Designing a helical minibinder for a staphylococcal MurR/RpiR regulator

This site asks a binder to cover hydrophobic side chains on several helices while accommodating the lysines, glutamates and exposed backbone groups among them. Burying nonpolar surface is generally favorable, but a polar group taken out of water needs a suitable new partner. The target is a MurR/RpiR family transcriptional regulator from Staphylococcus, possibly a single domain of it.

Target sequence: MQIASYVNTHIEECKNMKIQDLAVHTHASNATIHRFTRKLGFDGYSDFKSFLKFENEKKNQLPSDSMEQFKQEIANTFS

The starting binder has 79 residues in three helices: SKEKELIEEMIDLVNLLKKGIKKEAKNNPEKAKKLARLAFSFAFESRIELEKISPEFEKEKKKLEKAIKELEKLIEEVA

Predicted complex (target, then binder):
Amino acid sequence: MQIASYVNTHIEECKNMKIQDLAVHTHASNATIHRFTRKLGFDGYSDFKSFLKFENEKKNQLPSDSMEQFKQEIANTFS
Amino acid sequence: SKEKELIEEMIDLVNLLKKGIKKEAKNNPEKAKKLARLAFSFAFESRIELEKISPEFEKEKKKLEKAIKELEKLIEEVA
């Protein structure tokens, strides 16, 4: 199972999940999970979990606000 | 309709993120990481919005869900 897809559909569980349990649910190794977090620019698994908590708290934002924020962030990255 | 326009805008952003990640992956790994993290966040927000959209737009919702899954797969493959 894809790590990104699993996390995005189970964020309530994943935000407090031990790396071992995430590895089991995704049929991956701990090393694979660490590599995923590093490739997304996180400073380790704990940093990844903090990010998931932040994202989970934002889920009640209005869609138009979120879309504009993403457009701005994309533009900033390409500058 | 507003729902169709929102879905189309979301798909357009998915495609922009995919193109950016593919473009930057080899030569600009820090940009690729930032884009992958933005893509991960956008995929999550898109799934939240997808659940809010009326079942009467099932064809459009399936198109968006397919695009989200492709983005999540790309994040994991190139990140």
């Amino acid at each position: 199972m894809q790590i990104a897809s699993y996390v995005n559909t189970h964020i309530e569980e994943c935000k407090n999940m031990k790396i071992q349990d995430l590895a089991v649910h995704t049929h991956a190794s701990n090393a694979t999970i660490h590599r995923f977090t590093r490739k997304l620019g996180f400073d380790g698994y704990s940093d990844f979990k903090s990010f998931l908590k932040f994202e989970n708290e934002k889920k009640n934002q209005l869609p138009s606000d979120s879309m504009e924020q993403f457009k701005q962030e994309i533009a900033n990255t390409f500058s | 309709s507003k729902e169709k326009e929102l879905i189309e805008e979301m798909i357009d952003l998915v495609n922009l993120l995919k193109k950016g990640i593919k473009k930057e992956a080899k030569n600009n790994p820090e940009k690729a990481k930032k884009l992958a993290r933005l893509a991960f966040s956008f995929a999550f927000e898109s799934r939240i919005e997808l659940e809010k959209i009326s079942p009467e737009f099932e064809k459009e919702k399936k198109k968006l869900e397919k695009a989200i899954k492709e983005l999540e797969k790309l994040i994991e493959e190139v990140a």

Binder helix 2 runs through the middle of the site, with helix 1 against the target's C-terminal region and helix 3 against its N-terminus. All structures and binding changes here are computed from modelled interfaces rather than measured. Each variant carries one binder mutation and is compared with the parent, meaning the best design up to that point.

1. Lys73 to Ser shortens a helix 3 residue that only grazes target Gln2. Predicted binding is essentially unchanged, and the parent stays. Ser73 hydrogen bonds to Gln2 through its backbone, but a bond to a probably flexible chain end may be worth little.

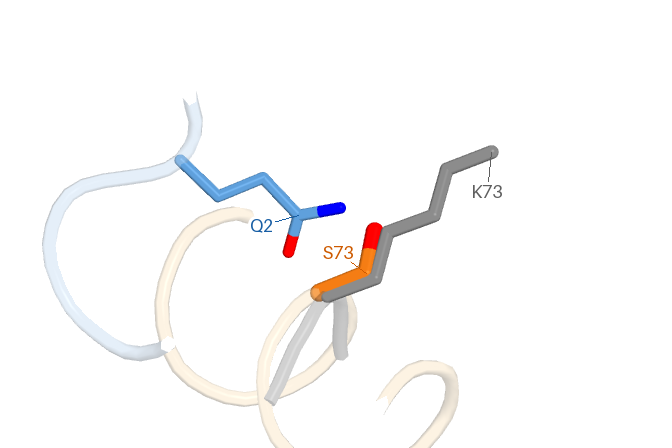
Lys73 to Ser beside target Gln2, with the old side chain in gray, the new one in orange and the target in blue. Each close-up shows one of several predicted models, with close polar atoms joined by dashes; the discussion ignores those that don't recur across predictions.

2. Glu76 to Tyr replaces a helix 3 residue that rests against target Gln2 and Ile3 and hydrogen bonds to the backbone of Ile3 and Ala4. The mutation reduces predicted binding and is dropped. Tyrosine still touches Gln2 and Ile3, but the hydrogen bonds disappear. The first turn of a helix exposes backbone NH groups, which probably suit a carboxylate better than a bulky, neutral phenol.

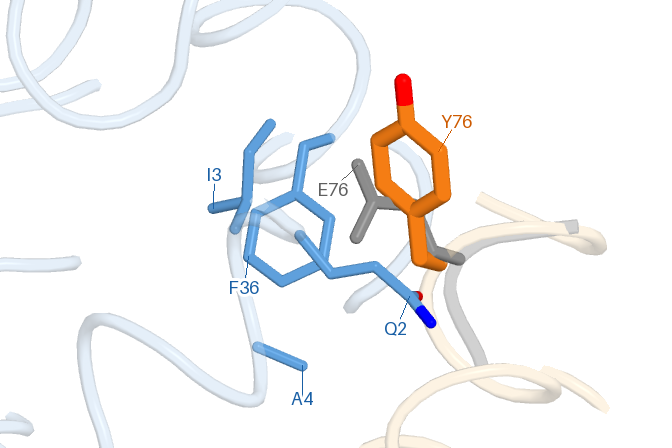
Glu76 to Tyr, with target Gln2, Ile3, Ala4 and Phe36.

3. Glu76 to Asp takes one methylene out of the same side chain at the start of the target's first helix. Predicted binding is improved, and this variant becomes the parent. Aspartate keeps the glutamate's contacts and hydrogen bonds, while binder Ile75 gains target Ala4 and binder Lys33 reaches target Leu40 and Gly41. The shorter acid may cap the helix at a smaller cost in flexibility and let the chains sit closer.

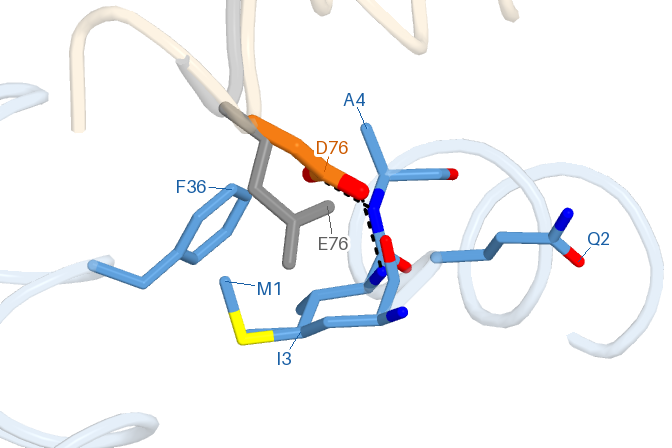
Glu76 to Asp, with target Met1 through Ala4 and Phe36.

4. Lys34 to Tyr puts a ring on helix 2 where the lysine lies against target Thr77. Predicted binding stays about the same, so Lys34 remains. The tyrosine hydrogen bonds to target Glu73. Elsewhere, binder Leu13 gains target Ile74, while binder Glu9 and Leu13 lose target Met67. This looks like an even exchange of modest interactions.

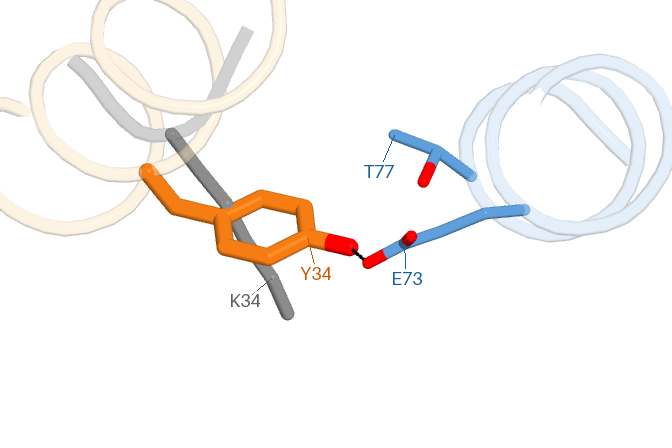
Lys34 to Tyr, with target Glu73 and Thr77.

5. Phe44 to Gln swaps in an amide for a helix 2 ring that contacts target Asn8, Ile11, Glu55 and Lys59. Predicted binding is reduced, and the parent is kept. Glutamine hydrogen bonds to Asn8 and Lys59 and still meets Ile11, but loses Glu55. The new bonds compete with water and apparently do not repay the loss of a ring covering Ile11 and the carbon stems of the charged residues.

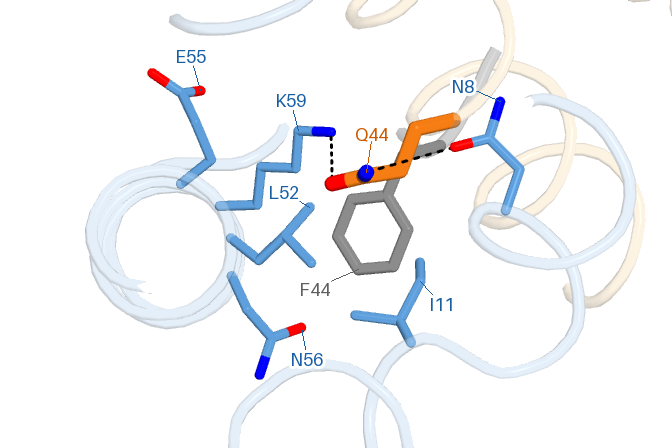
Phe44 to Gln, with target Asn8, Ile11, Leu52, Glu55, Asn56 and Lys59.

6. Phe44 to Lys places a positive charge where the ring touches both target Glu55 and Lys59. This also reduces predicted binding, so Phe44 stays. The lysine retains only Ile11 and Glu55, with no salt bridge, and binder Ile48 loses target Lys59. Together, the two substitutions suggest that this patch rewards broad nonpolar coverage despite its polar residues.

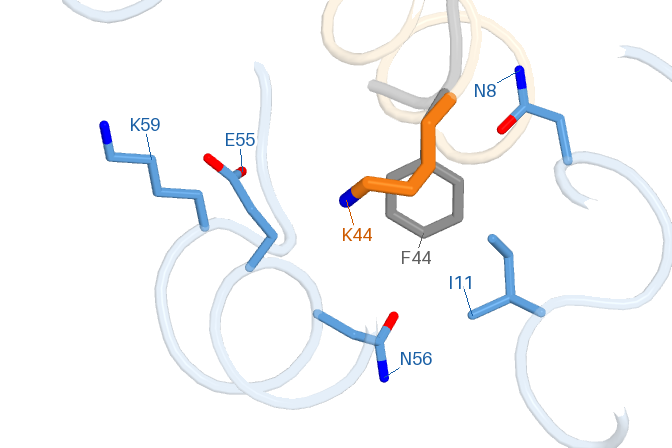
Phe44 to Lys, with target Asn8, Ile11, Glu55, Asn56 and Lys59.

7. Val14 to Ile enlarges a helix 1 residue that has no persistent contact with the target. There is no appreciable change in predicted binding, and valine is retained. Isoleucine does not engage the target either, so the extra carbon presumably has nothing to add to the interface.

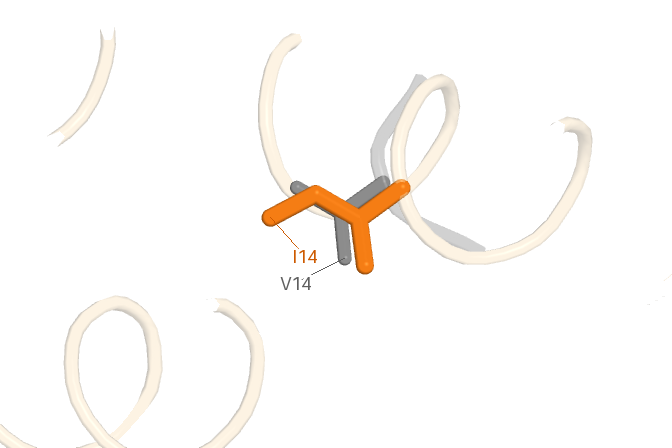
Val14 to Ile, with no target residue near enough to draw.

8. Ile48 to Pro alters a residue late in helix 2 that leans on target Lys59. Predicted binding is sharply reduced, and the variant is discarded. Proline still touches Lys59, and the mixed gains and losses elsewhere do not explain so large a drop. A likely cause is strain in the main binding helix, since proline lacks the NH needed for a helical hydrogen bond.

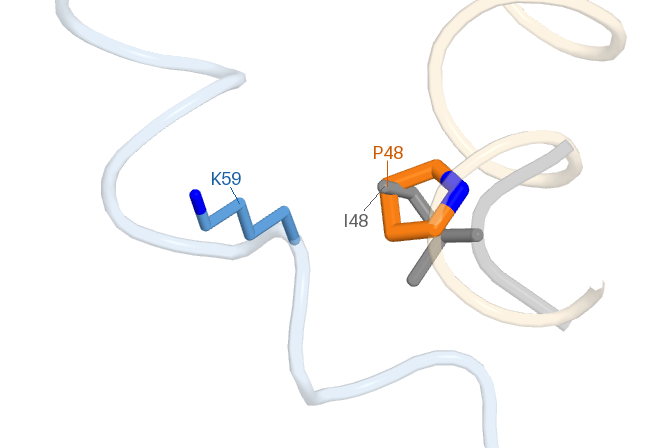
Ile48 to Pro, with target Lys59.

9. Ser41 to Ile adds nonpolar bulk midway along helix 2, where the parent's serine lightly brushes target Phe51, Glu55 and Phe70. The result is a large reduction in predicted binding, so serine stays. Isoleucine contacts both phenylalanines but no longer Glu55. Its branched side chain may crowd a close approach between the chains, and it has no hydroxyl to offer the nearby carboxylate.

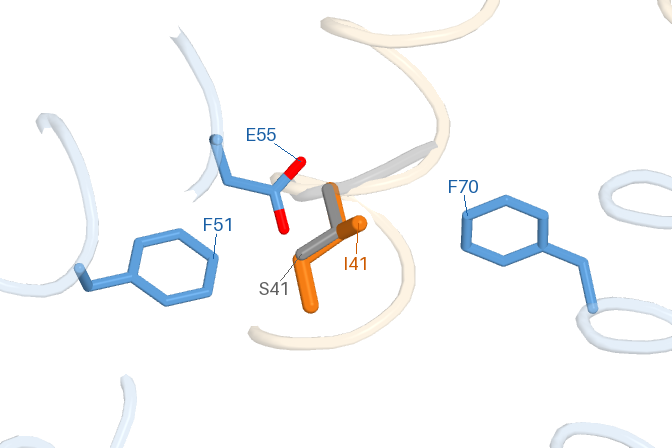
Ser41 to Ile, with target Phe51, Glu55 and Phe70.

10. Lys34 to Leu returns to the helix 2 position that touches target Thr77. Predicted binding is reduced, and the mutation is not kept. Leucine finds no lasting target partner, although binder Leu16 picks up target Phe78. Lysine and tyrosine both reach the target and end in polar groups, so length or a polar tip may be what matters here.

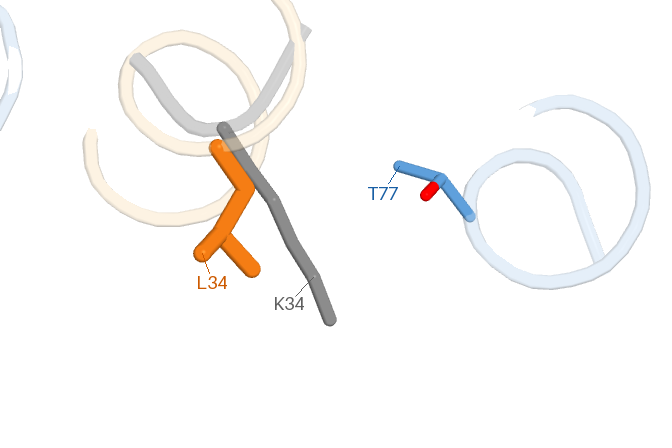
Lys34 to Leu, with target Thr77.

11. Phe42 to Ile exchanges one hydrophobic residue for another on binder helix 2, where the ring sits against target Met67 and Phe70. This greatly reduces predicted binding, and the parent stands. Isoleucine keeps Phe70 and gains target Ile74 but loses Met67. Binder Leu16 also loses Ile74, and binder Leu38 loses Phe70. The ring's reach and flat shape probably hold this cluster together in a way a shorter, branched residue cannot.

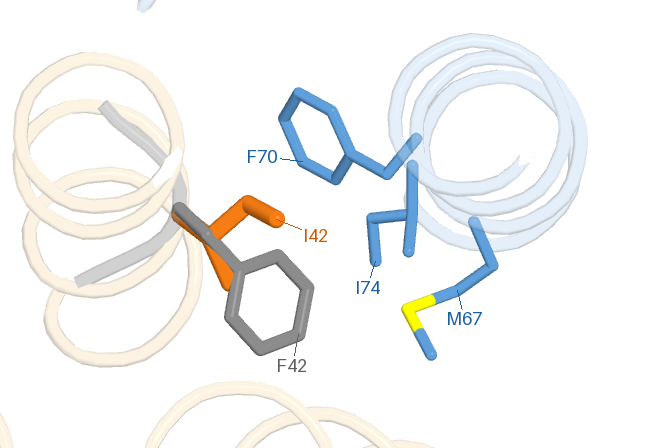
Binder Phe42 to Ile, with target Met67, Phe70 and Ile74.

12. Asp76 to Lys reverses the charge on the residue that bonds to the backbone of target Ile3 and Ala4. Predicted binding is strongly reduced, and aspartate stays. The complex cannot be modelled reliably, so the lysine's contacts are unknown. Its ammonium group cannot accept hydrogen bonds and would plausibly be disfavored at the partially positive start of a helix.

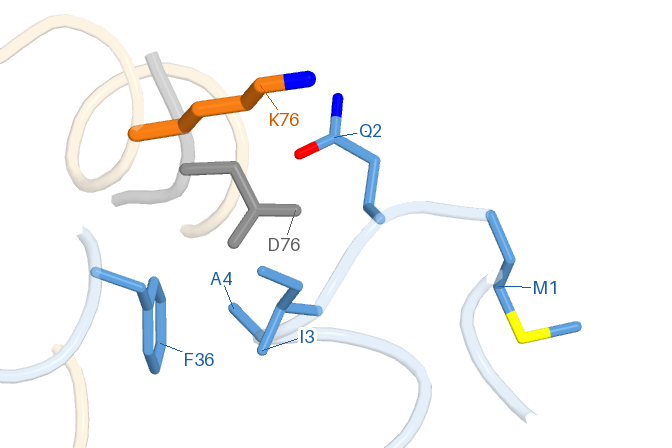
Asp76 to Lys, with target Met1 through Ala4 and Phe36.

13. Ala43 to Glu introduces an acid at a helix 2 position that just reaches target Asn8. A large reduction in predicted binding follows, and alanine is retained. Glutamate makes only glancing contact with target Ala4 and Asn8, while binder Phe40 loses Asn8 and binder Lys33 loses target Leu40 and Gly41. The likely problem is a bulky charge in a confined space with no good partner.

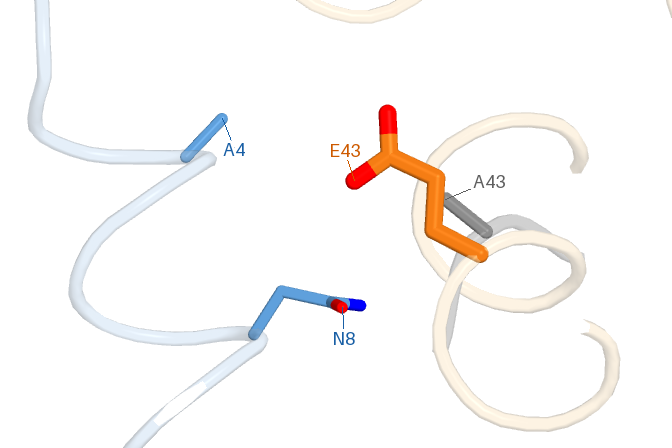
Ala43 to Glu, with target Ala4 and Asn8.

14. Leu38 to Tyr enlarges a helix 2 residue in contact with target Phe70, Glu73 and Ile74. Predicted binding is much reduced, so leucine remains. Despite its size, tyrosine only skims Phe70 and Glu73 and loses Ile74, and binder Lys33 again loses target Leu40 and Gly41. The rigid ring probably cannot fit the space that leucine fills.

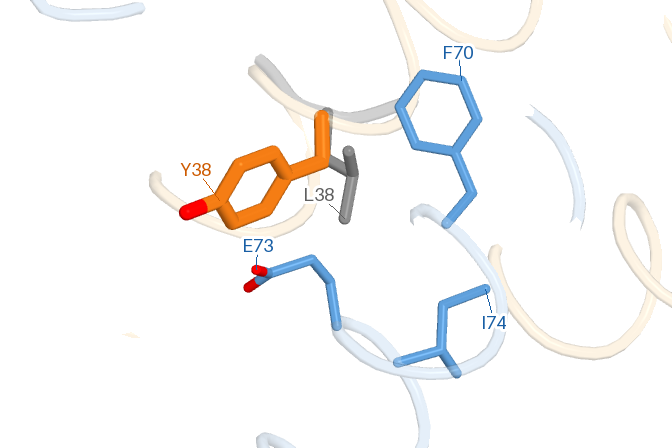
Leu38 to Tyr, with target Phe70, Glu73 and Ile74.

15. Glu72 to Gln neutralizes a helix 3 residue that lies against target Ala4 and Ser5 and hydrogen bonds to Ser5 and Asn8. Predicted binding is reduced, and glutamate is kept. Glutamine stays in contact with these residues but trades the original bonds for one to the Ala4 backbone. A carboxylate seems the better acceptor here, perhaps helped by the nearby positive end of the target helix.

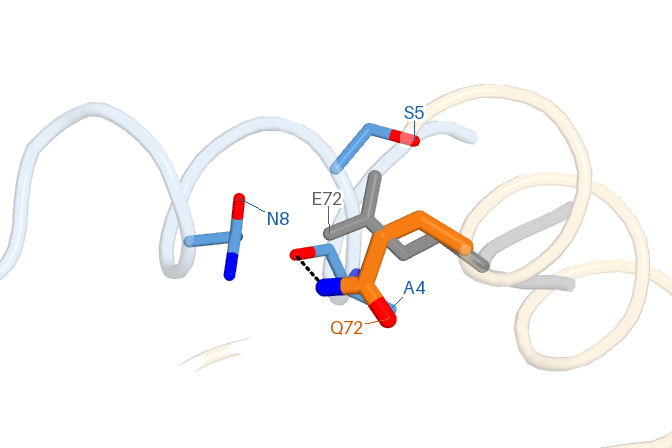
Glu72 to Gln, with target Ala4, Ser5 and Asn8.

16. Glu45 to His changes a helix 2 residue that forms a salt bridge with target Lys58, touches target Phe70 and sits near the like charge of target Glu55. Predicted binding is improved, making this the new parent. Histidine hydrogen bonds to Glu55 and contacts both Lys58 and Phe70. Binder Leu6 also gains target Pro63, and binder Arg37 gains target Phe51, though a few other contacts lapse. Turning a repulsion into a hydrogen bond apparently outweighs the lost salt bridge.

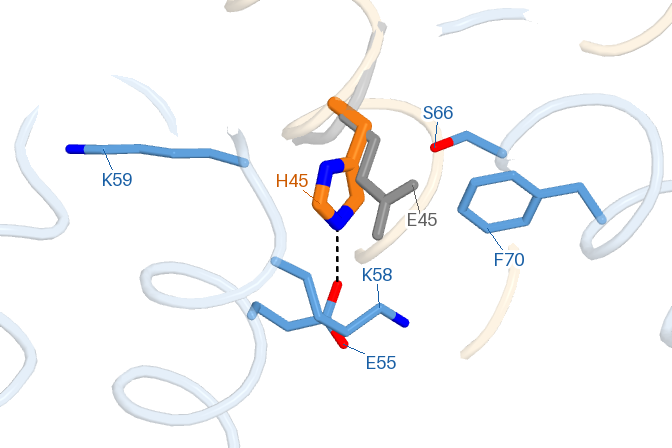
Glu45 to His, with target Glu55, Lys58, Lys59, Ser66 and Phe70.

17. Glu24 to Met makes a helix 1 residue nonpolar where it has only faint contact with target Phe78. Predicted binding is effectively unchanged, and the mutation is not carried forward. Methionine settles against Phe78, and binder Lys31 hydrogen bonds to the backbone of target Ser79. These contacts at the chain's end may be too exposed or mobile to matter.

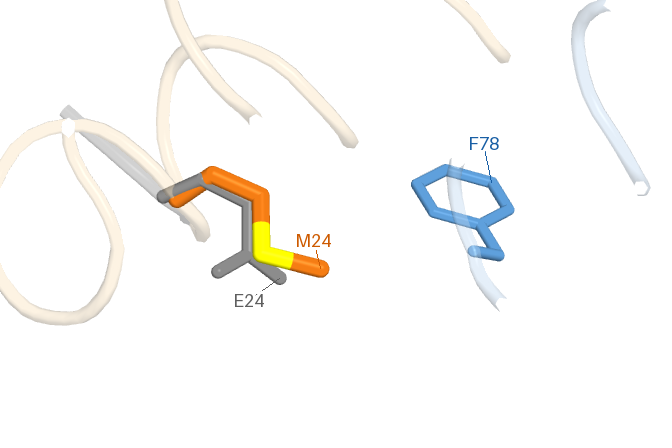
Glu24 to Met, with target Phe78.

The best design overall is variant 16, which combines Glu76 to Asp with Glu45 to His. Its predicted binding is greatly improved over the start, and its interface is modelled with confidence.

Final sequence: SKEKELIEEMIDLVNLLKKGIKKEAKNNPEKAKKLARLAFSFAFHSRIELEKISPEFEKEKKKLEKAIKELEKLIDEVA

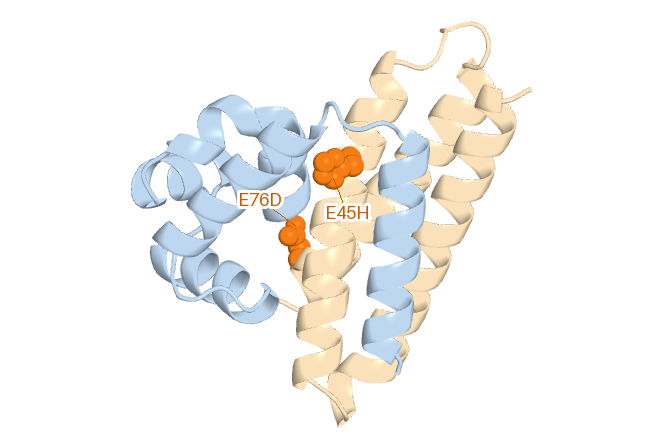
The final complex, with the target in pale blue, the binder in pale orange and the mutated side chains, His45 and Asp76, as orange spheres.

The predictions favor a binder with a closely fitted nonpolar face on helix 2: phenylalanine at 42 against target Met67 and Phe70, phenylalanine at 44 over target Ile11, and leucine at 38 beside target Ile74. Binder Phe40 sits among target Val7, Phe36, Leu40, Phe48, Phe51 and Leu52, and binder Arg37 bonds to the target backbone at Leu40 and Gly41. Both look important, though no variant tests them.

Around that face, the predictions favor acids at binder positions 72 and 76 facing the start of the target's first helix, with aspartate preferred at 76. At binder position 45, they favor a hydrogen bond partner for target Glu55, such as histidine, over another acid. They argue against bulk at the binder's small Ser41 and Ala43, proline within helix 2, leucine at 34, and polar replacements for Phe44, even one that adds hydrogen bonds.